# A nanobody against a DUF86 protein, substitution by substitution

The surface we are looking at belongs to a DUF86 domain-containing protein from Blastochloris. Our nanobody covers a mostly helical patch and an adjoining loop, where nonpolar side chains lie among acidic and basic ones.

The target sequence: MSGRTTVDFLTDARDHCLMLADRARDVAPAAFAVDEVRLQSAIYCVLVIGEAMNRVPKEVRTLVPEVAWEPAIAMRNRLVHAYWLADPEIVFRVAADDAPKLAGQLDRLILRLS

The starting nanobody: QVKLEESGGGLVQAGGSLRLSCAASERFWGYPTMAWFRQAPGAEREFVAVINWNGRRTYYADSVKGRFTISRDNAKVTVYLQMNNLKREDTAVYFCAVSLIGLLSGDPEEYDYWGQGTQVTVSS

Backbone model:
């Protein structure tokens, strides 16, 4: 039993965005693509982020509609059933570009709700 | 929910040109693969062109190579198809498609979102 709050879910998503960004830091895309452990860890982060964001009430999402709620949830839903088809370049782009942006957005939302 | 909206179709004479656009209602993560397919009356939906996240890798069906050019504008979340030297056999409904995680593919089963289609009719 977790007794999980909206801030808990947002914190999970934010923390995994930071971990995901770390997986792409200081590594070339080609090296990322062949590093099985790093890639699997990145995919895991995407799954956690999307699940945690899906648990956030829609009322809260409307406070920051510019956040990529649907894209993150959709990617998680796709990967659950087809992670072996994931293009490592797409995962790298999410880790390098989308994850850091989302982490900052979520951090600010957490502060507003705390 | 993400919506894809094609535009730019119409009636054009053989040898003419059209430019199709397809805009997404929301941005995607990772700049996913985008593609164009087409379907003539009574035929199967067929691959036309596909483009990767940064536009540097493109693939075309043999029937359109040298005549069609796919491009994208990631800031507008839009994919384009420039169609030159149109032929009567290019007459079809043209669909844009997005694959959230897939590699470059001509297989319609690999695509997650589809537009409603825009009619292209090439006369005489």
């Amino acid at each position: 039993m977790s007794g999980r709050t909206t801030v808990d879910f947002l914190t999970d998503a934010r923390d995994h965005c930071l971990m995901l960004a770390d997986r792409a830091r200081d590594v070339a895309p080609a090296a990322f693509a062949v590093d099985e452990v790093r890639l699997q860890s990145a995919i895991y982060c995407v799954l956690v982020i999307g699940e945690a964001m899906n648990r956030v009430p829609k009322e809260v999402r409307t406070l920051v509609p510019e956040v990529a709620w649907e894209p993150a949830i959709a990617m998680r839903n796709r990967l659950v059933h087809a992670y072996w088809l994931a293009d490592p370049e797409i995962v790298f782009r999410v880790a390098a570009d989308d994850a850091p942006k989302l982490a900052g957005q979520l951090d600010r939302l957490i502060l507003r709700l705390s | 929910q993400v919506k894809l909206e094609e535009s730019g179709g119409g009636l054009v004479q053989a040898g003419g040109s059209l430019r199709l656009s397809c805009a997404a209602s929301e941005r995607f993560w990772g700049y996913p693969t985008m593609a164009w397919f087409r379907q003539a009356p009574g035929a199967e939906r067929e691959f036309v062109a596909v483009i990767n996240w940064n536009g540097r890798r493109t693939y075309y069906a043999d029937s359109v190579k040298g005549r069609f050019t796919i491009s994208r504008d990631n800031a507008k979340v839009t994919v384009y198809l420039q169609m030159n030297n149109l032929k009567r056999e290019d007459t079809a409904v043209y669909f844009c498609a997005v694959s959230l995680i897939g590699l470059l593919s001509g297989d319609p089963e690999e695509y997650d979102y589809w537009g409603q289609g825009t009619q292209v009719t090439v006369s005489s």

Everything here, structures and binding outcomes alike, comes from computation rather than measurement. Residues are numbered sequentially along each chain, without an antibody numbering scheme. Substitutions are always in the nanobody, and we compare each variant with the baseline, the best design up to that point.

## 1. W29Y

We begin in CDR1, where W29 rests against the target's P71, A72, M75, V94, D98 and L102. Tyrosine here is predicted to impair binding severely, and the variant has no reliable docked position. A smaller ring with a polar hydroxyl probably suits this broad, largely nonpolar patch poorly. We keep tryptophan.

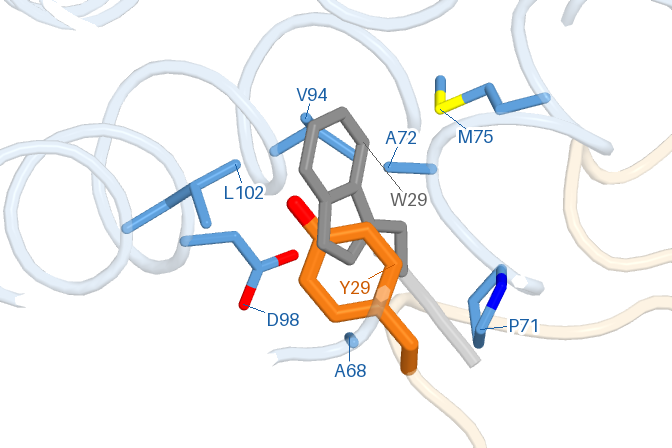
W29Y beside P71, A72, M75, V94, D98 and L102, with the old side chain gray, the new one orange and target residues blue. Throughout, dashed lines are the polar contacts of just the one model drawn; the discussion ignores those that don't recur across predictions.

## 2. Y31I+T58I

Y31 in CDR1 only grazes the target's D97, and T58 in CDR2 makes no lasting contact. With isoleucine at both, the modelled interface improves, and this becomes our baseline. I31 lies against the target's R93, while I58 stays out of contact. Packing along the arginine's hydrocarbon stem may help, but we cannot divide the credit between the two substitutions.

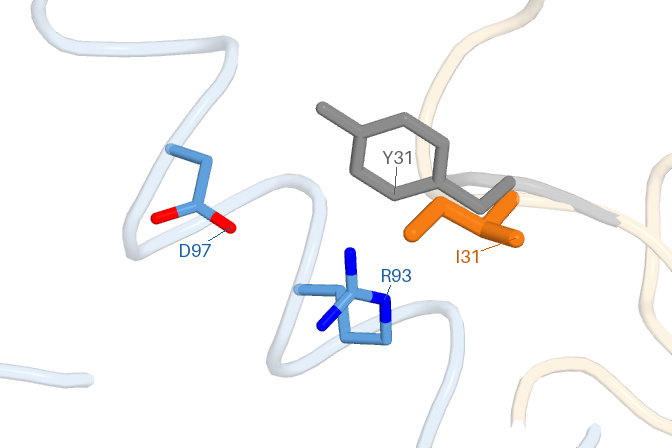
Y31I with the target's R93 and D97.

## 3. R27Q

R27, in CDR1, brushes the target's P71. When glutamine replaces it, predicted affinity is essentially unchanged. Q27 brushes the same proline, and the nanobody's I31 trades its packing on the target's R93 for a backbone hydrogen bond to it. The positive charge at 27 seems to matter little, and the baseline stands.

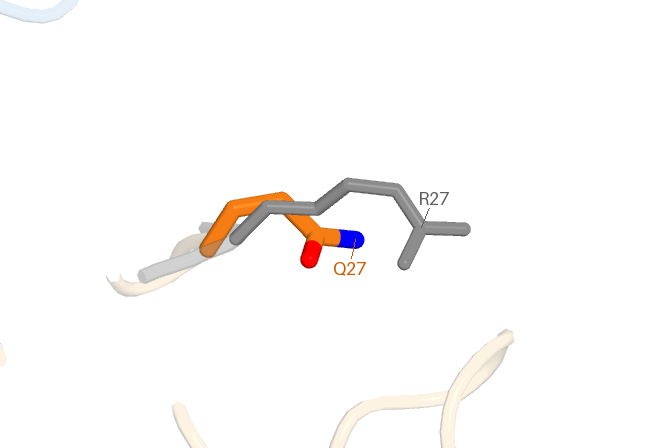
R27Q, with no target residue near enough to be drawn.

## 4. R56E

Now we reverse a charge in CDR2, at an arginine that has no persistent contact with the target. The variant is a better predicted binder, and we carry it forward. E56 has no persistent contact either, so direct interactions do not explain the gain. A longer-range electrostatic effect is one possibility.

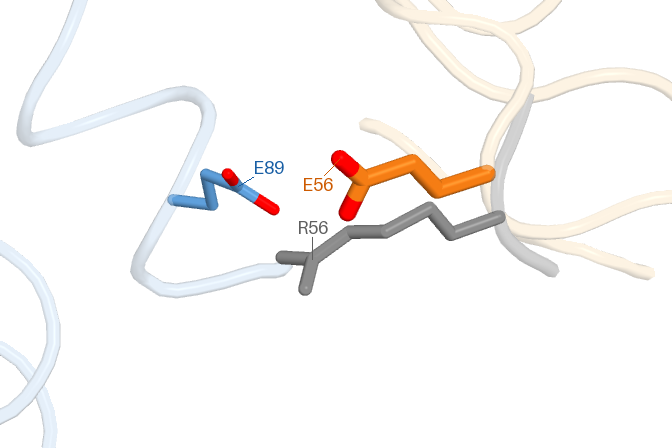
R56E with the target's E89.

## 5. S99N

S99 lies in CDR3, making no regular contact with the target. Asparagine in its place is predicted to improve binding and joins the baseline. N99 just reaches the target's R78, and the nanobody's Y113 gains a hydrogen bond to the target's E70. With so little direct contact, the benefit may come from how this compact amide sets up the loop.

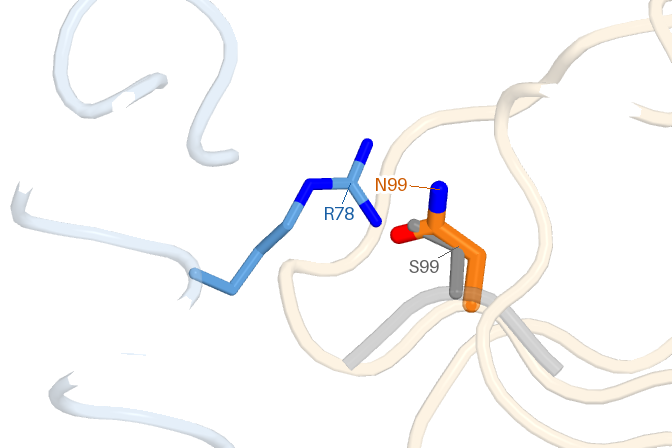
S99N with the target's R78.

## 6. I31L+G102D

In the current baseline, I31 lightly touches the target's I90, and G102 in CDR3 skims D87 and I90. With leucine and aspartate in their places, predicted affinity decreases, so neither is kept.

L31 grazes the target's R93. D102 forms a salt bridge with that arginine and packs against I90, but also brings its negative charge close to D87. Three links to the target disappear: the V2 backbone hydrogen bond to E70, the W53 hydrogen bond to E89 and the R57 salt bridge to D87. Repulsion and these losses may outweigh the new bridge, though the leucine could contribute too.

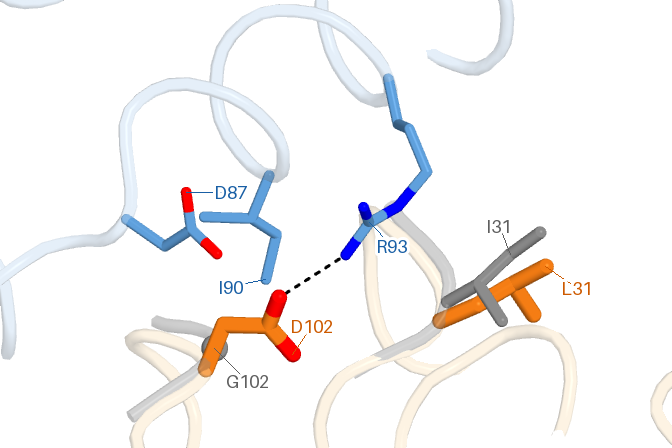
G102D and I31L with the target's D87, I90 and R93.

## 7. W29L+L100S

W29 covers the target's A72, M75, V94, D98 and L102, while L100 in CDR3 leans on A74. When they become leucine and serine, the modelled interface deteriorates sharply, and we discard the pair.

L29 contacts the target's P71, A72 and D98 but misses M75, V94 and L102, and S100 sits against M75. The nanobody's Y113 now hydrogen-bonds to the backbone of the target's E70. Lost nonpolar coverage is the likely cause, with each substitution's share unknown.

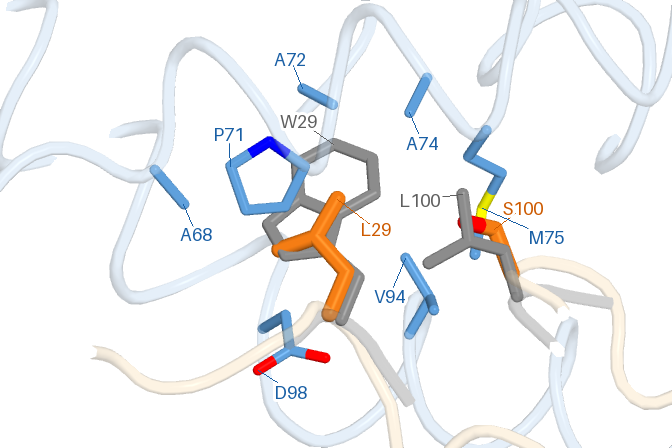
W29L and L100S with the target's P71, A72, A74, M75, V94 and D98.

## 8. G30T

G30 in CDR1 uses its backbone to hydrogen-bond with the target's D98. The threonine variant is a much poorer predicted binder. T30 packs against the target's I90 and V94, and the nanobody's W53 picks up I90, but the bond to D98 is gone. Glycine probably allows a close approach or a backbone shape that threonine cannot match, so it stays.

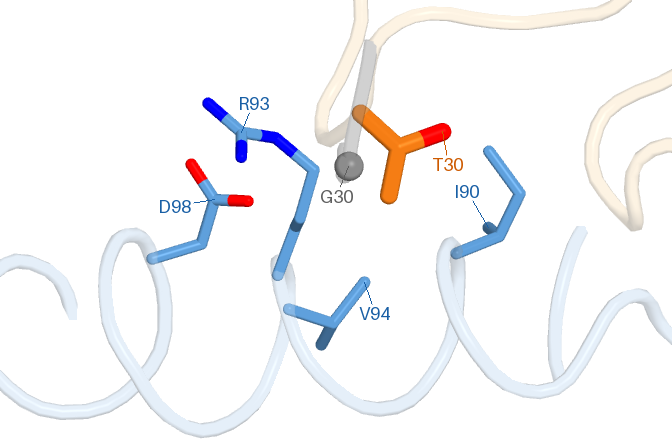
G30T with the target's I90, R93, V94 and D98.

## 9. P32K+R57S

P32 in CDR1 has a glancing contact with the target's I90, and R57 in CDR2 forms a salt bridge with D87. Predicted affinity decreases steeply with lysine and serine at these positions, and no credible binding arrangement emerges. Serine cannot make the salt bridge, and losing proline may loosen CDR1. Either could be responsible, and we keep neither substitution.

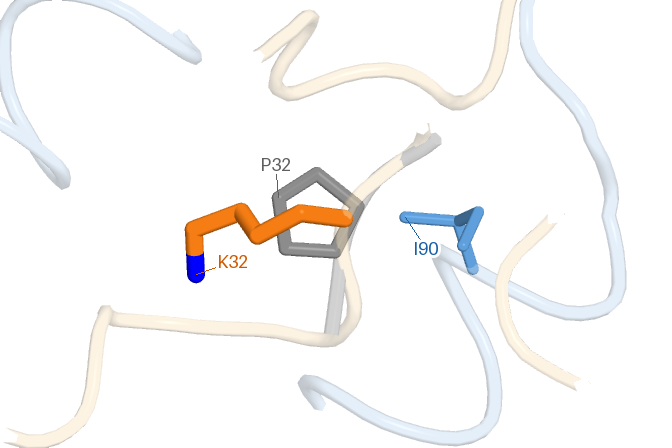
P32K with the target's I90.

## 10. I101V

I101 in CDR3 nestles among the target's R78, L79, L85 and A86, and shares a backbone-to-backbone hydrogen bond with D87. Valine, one carbon smaller, is predicted to impair binding. It preserves the hydrogen bond and most of the packing but no longer reaches L85. That extra carbon apparently helps fill the site, so we retain isoleucine.

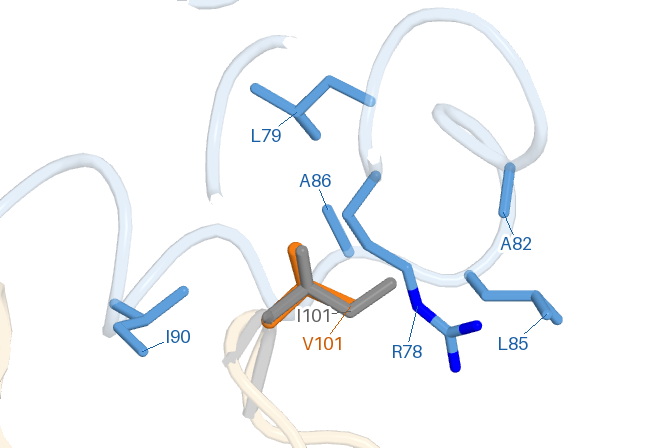
I101V with the target's R78, L79, L85 and A86.

## 11. R27M+I101W

Here methionine replaces R27, which grazes the target's P71, and tryptophan replaces I101 amid R78, L79, L85 and A86. This is a far poorer predicted binder, with no dependable placement on the target, and the baseline holds. Since position 27 tolerated glutamine, we suspect the bulky tryptophan, although this pair does not isolate it.

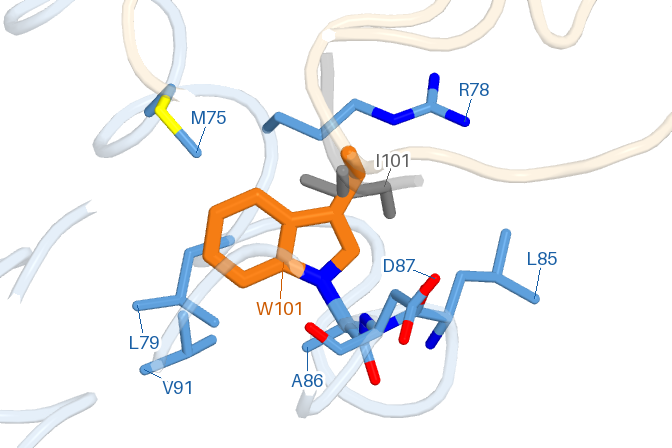
I101W with the target's M75, R78, L79, L85, A86 and D87.

## 12. W29F+W53Y

Two tryptophans change together. W29 spans its patch around the target's M75 and V94, while W53 in CDR2 hydrogen-bonds to E89 and lies against E89 and R93. With phenylalanine and tyrosine, the modelled interface deteriorates, so both tryptophans remain.

F29 touches the same residues as W29. Y53 keeps its interactions with the target's E89 but loses R93, and the nanobody's R57 loses its bridge to D87. Smaller rings may cover these surfaces less fully, though we cannot say which matters more.

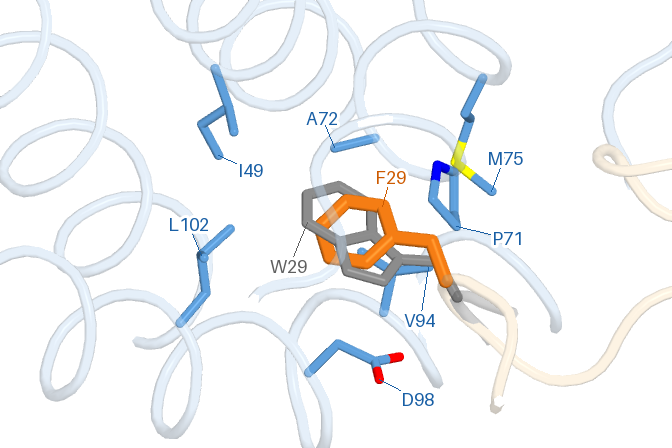
W29F with the target's A72, M75, V94, D98 and L102.

## 13. L103A

L103 in CDR3 meets the target's L85, leucine against leucine. Trimming it to alanine makes predicted affinity decrease. A103 hardly reaches L85, which suggests that the longer side chain provides useful hydrophobic contact. Leucine stays.

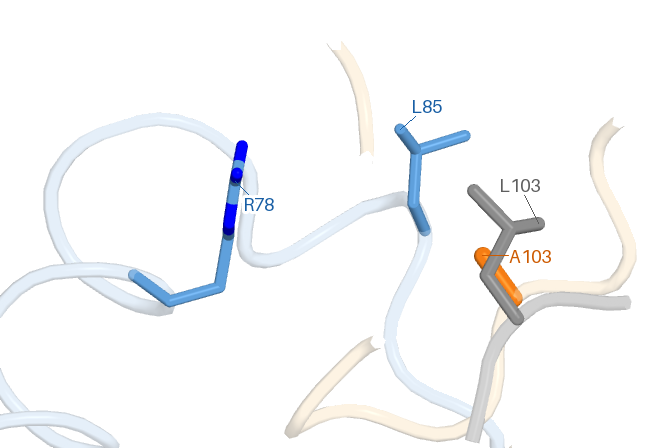
L103A with the target's R78 and L85.

## 14. D112H

D112 in CDR3 forms a salt bridge with the target's R78. Histidine here is predicted to impair binding greatly. H112 has only a faint contact with the arginine and lacks the negative charge to pair with it. The lost bridge is the natural explanation, and we keep aspartate.

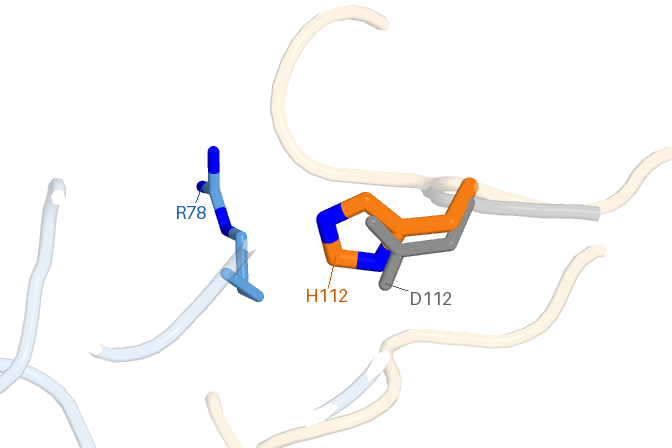
D112H with the target's R78.

## 15. G106R

G106 is also in CDR3 and has no sustained contact with the target. With arginine there, the modelled interface is about as good as before. R106 makes no sustained contact either, so this position probably has room for a large, charged side chain. The baseline is unchanged.

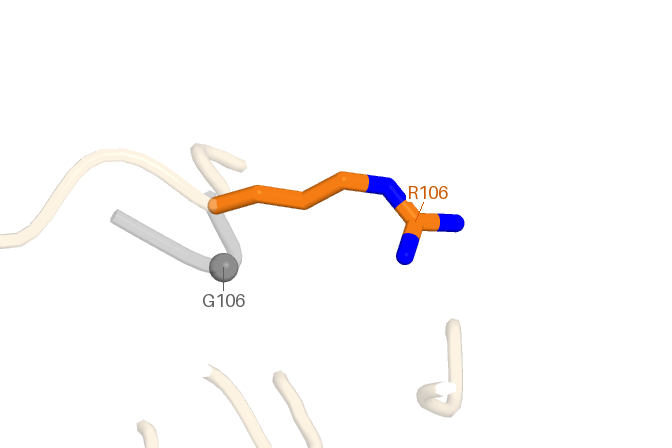
G106R, with no target residue close enough to appear.

## 16. N99L

We return to N99, which lightly touches the target's R78. Leucine gives a much poorer predicted binder, for which no trustworthy complex is found. The two side chains are similar in size, so the loop may depend on asparagine's polarity or its flat amide. We stay with asparagine.

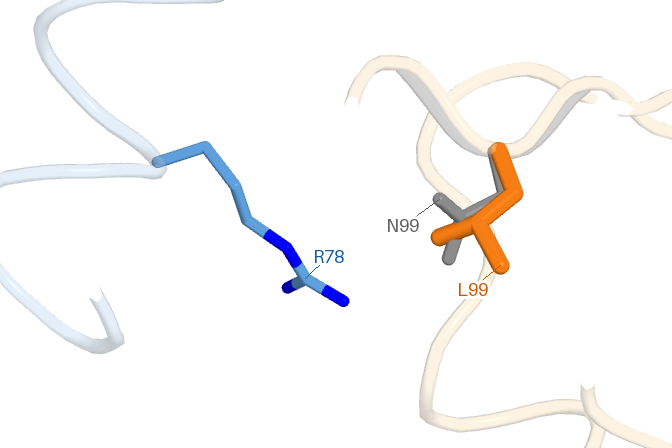
N99L with the target's R78.

## 17. N99Y

The same asparagine, at the edge of the target's R78, now becomes tyrosine. Predicted affinity decreases markedly, and the variant is dropped. Y99 skims the target's R78 and L85, and the nanobody's E26 settles against P71. Meanwhile, R57 loses its bridge to the target's D87, and L103 its packing on L85. Tyrosine has a polar group, but its bulk probably displaces neighbouring contacts.

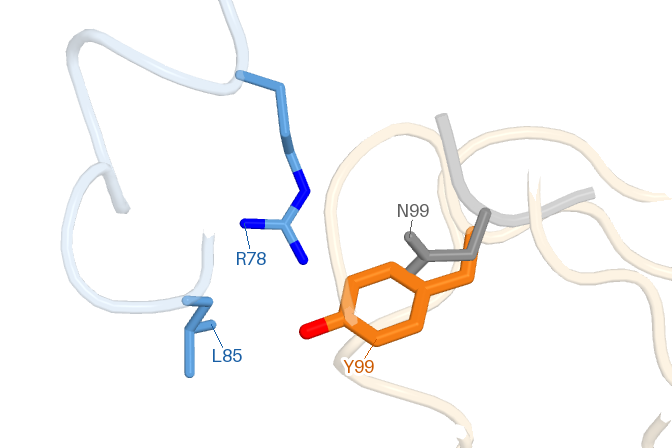
N99Y with the target's R78 and L85.

## 18. G102I

G102, which skims the target's D87 and I90, now changes on its own. With isoleucine, the modelled interface deteriorates badly, so glycine remains. I102 packs against the target's L85, while the nanobody's I101 and L103 both lose that contact. L103 shifts onto the target's D87, and the R57 bridge to D87 breaks. The added side chain appears to rearrange CDR3 at its neighbours' expense.

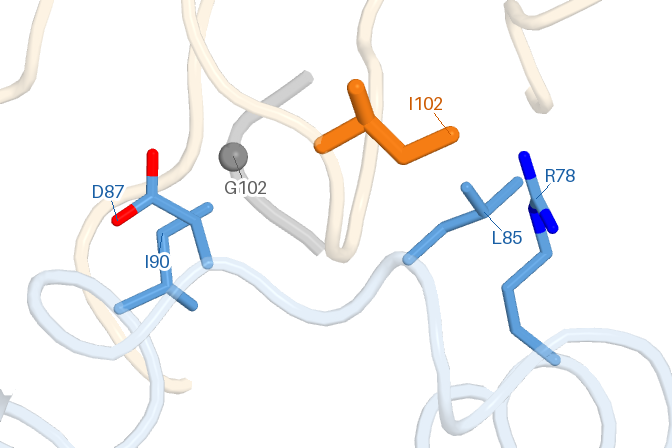
G102I with the target's R78, L85, D87 and I90.

## What this target wants

The best design is the baseline from variant 5, carrying Y31I+R56E+T58I+S99N. It is a far better predicted binder than the starting nanobody, and its interface is modelled with confidence.

Its sequence: QVKLEESGGGLVQAGGSLRLSCAASERFWGIPTMAWFRQAPGAEREFVAVINWNGERIYYADSVKGRFTISRDNAKVTVYLQMNNLKREDTAVYFCAVNLIGLLSGDPEEYDYWGQGTQVTVSS

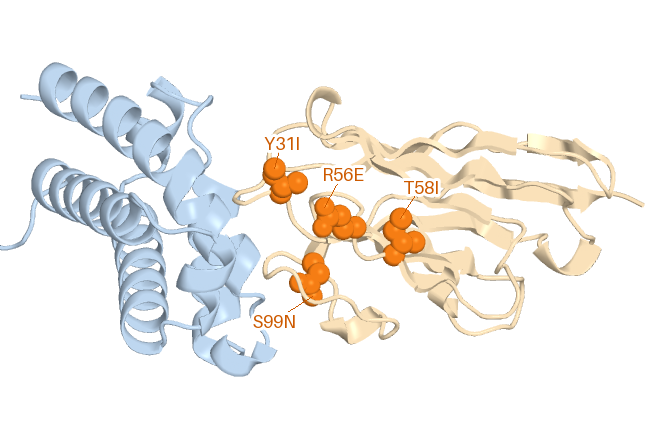
The final complex, with the target pale blue, the nanobody pale orange and side chains that differ from the start as orange spheres.

The predictions favor well-fitted hydrophobic side chains in two areas. Tryptophan at nanobody position 29 covers the target's A72, M75, V94 and L102. In CDR3, isoleucine at 101 fits among the target's R78, L79, L85 and A86, with leucine at 103 also meeting L85. L100 adds contact with the target's A74, though it was never changed alone.

Around that packing, they favor complementary charges and hydrogen bonds. The nanobody's D112, alongside E110, pairs with the target's R78. Its R57 pairs with the target's D87, a bridge missing from several poorer variants. W53 and Y113 hydrogen-bond to the target's E89 and E70, and the backbones of G30 and I101 to D98 and D87.

They also favor glycine at nanobody positions 30 and 102, and a compact polar residue at 99, with asparagine the best of those tried. Glutamate at 56 and the isoleucine pair at 31 and 58 help for less certain reasons, while positions 27 and 106 each tolerate a change.

The things to avoid, on these predictions, are smaller side chains at 29, 101 or 103, added bulk at either glycine, leucine or tyrosine at 99, and loss of the acid at 112. Be wary, too, of any substitution that makes a new contact at the cost of established ones.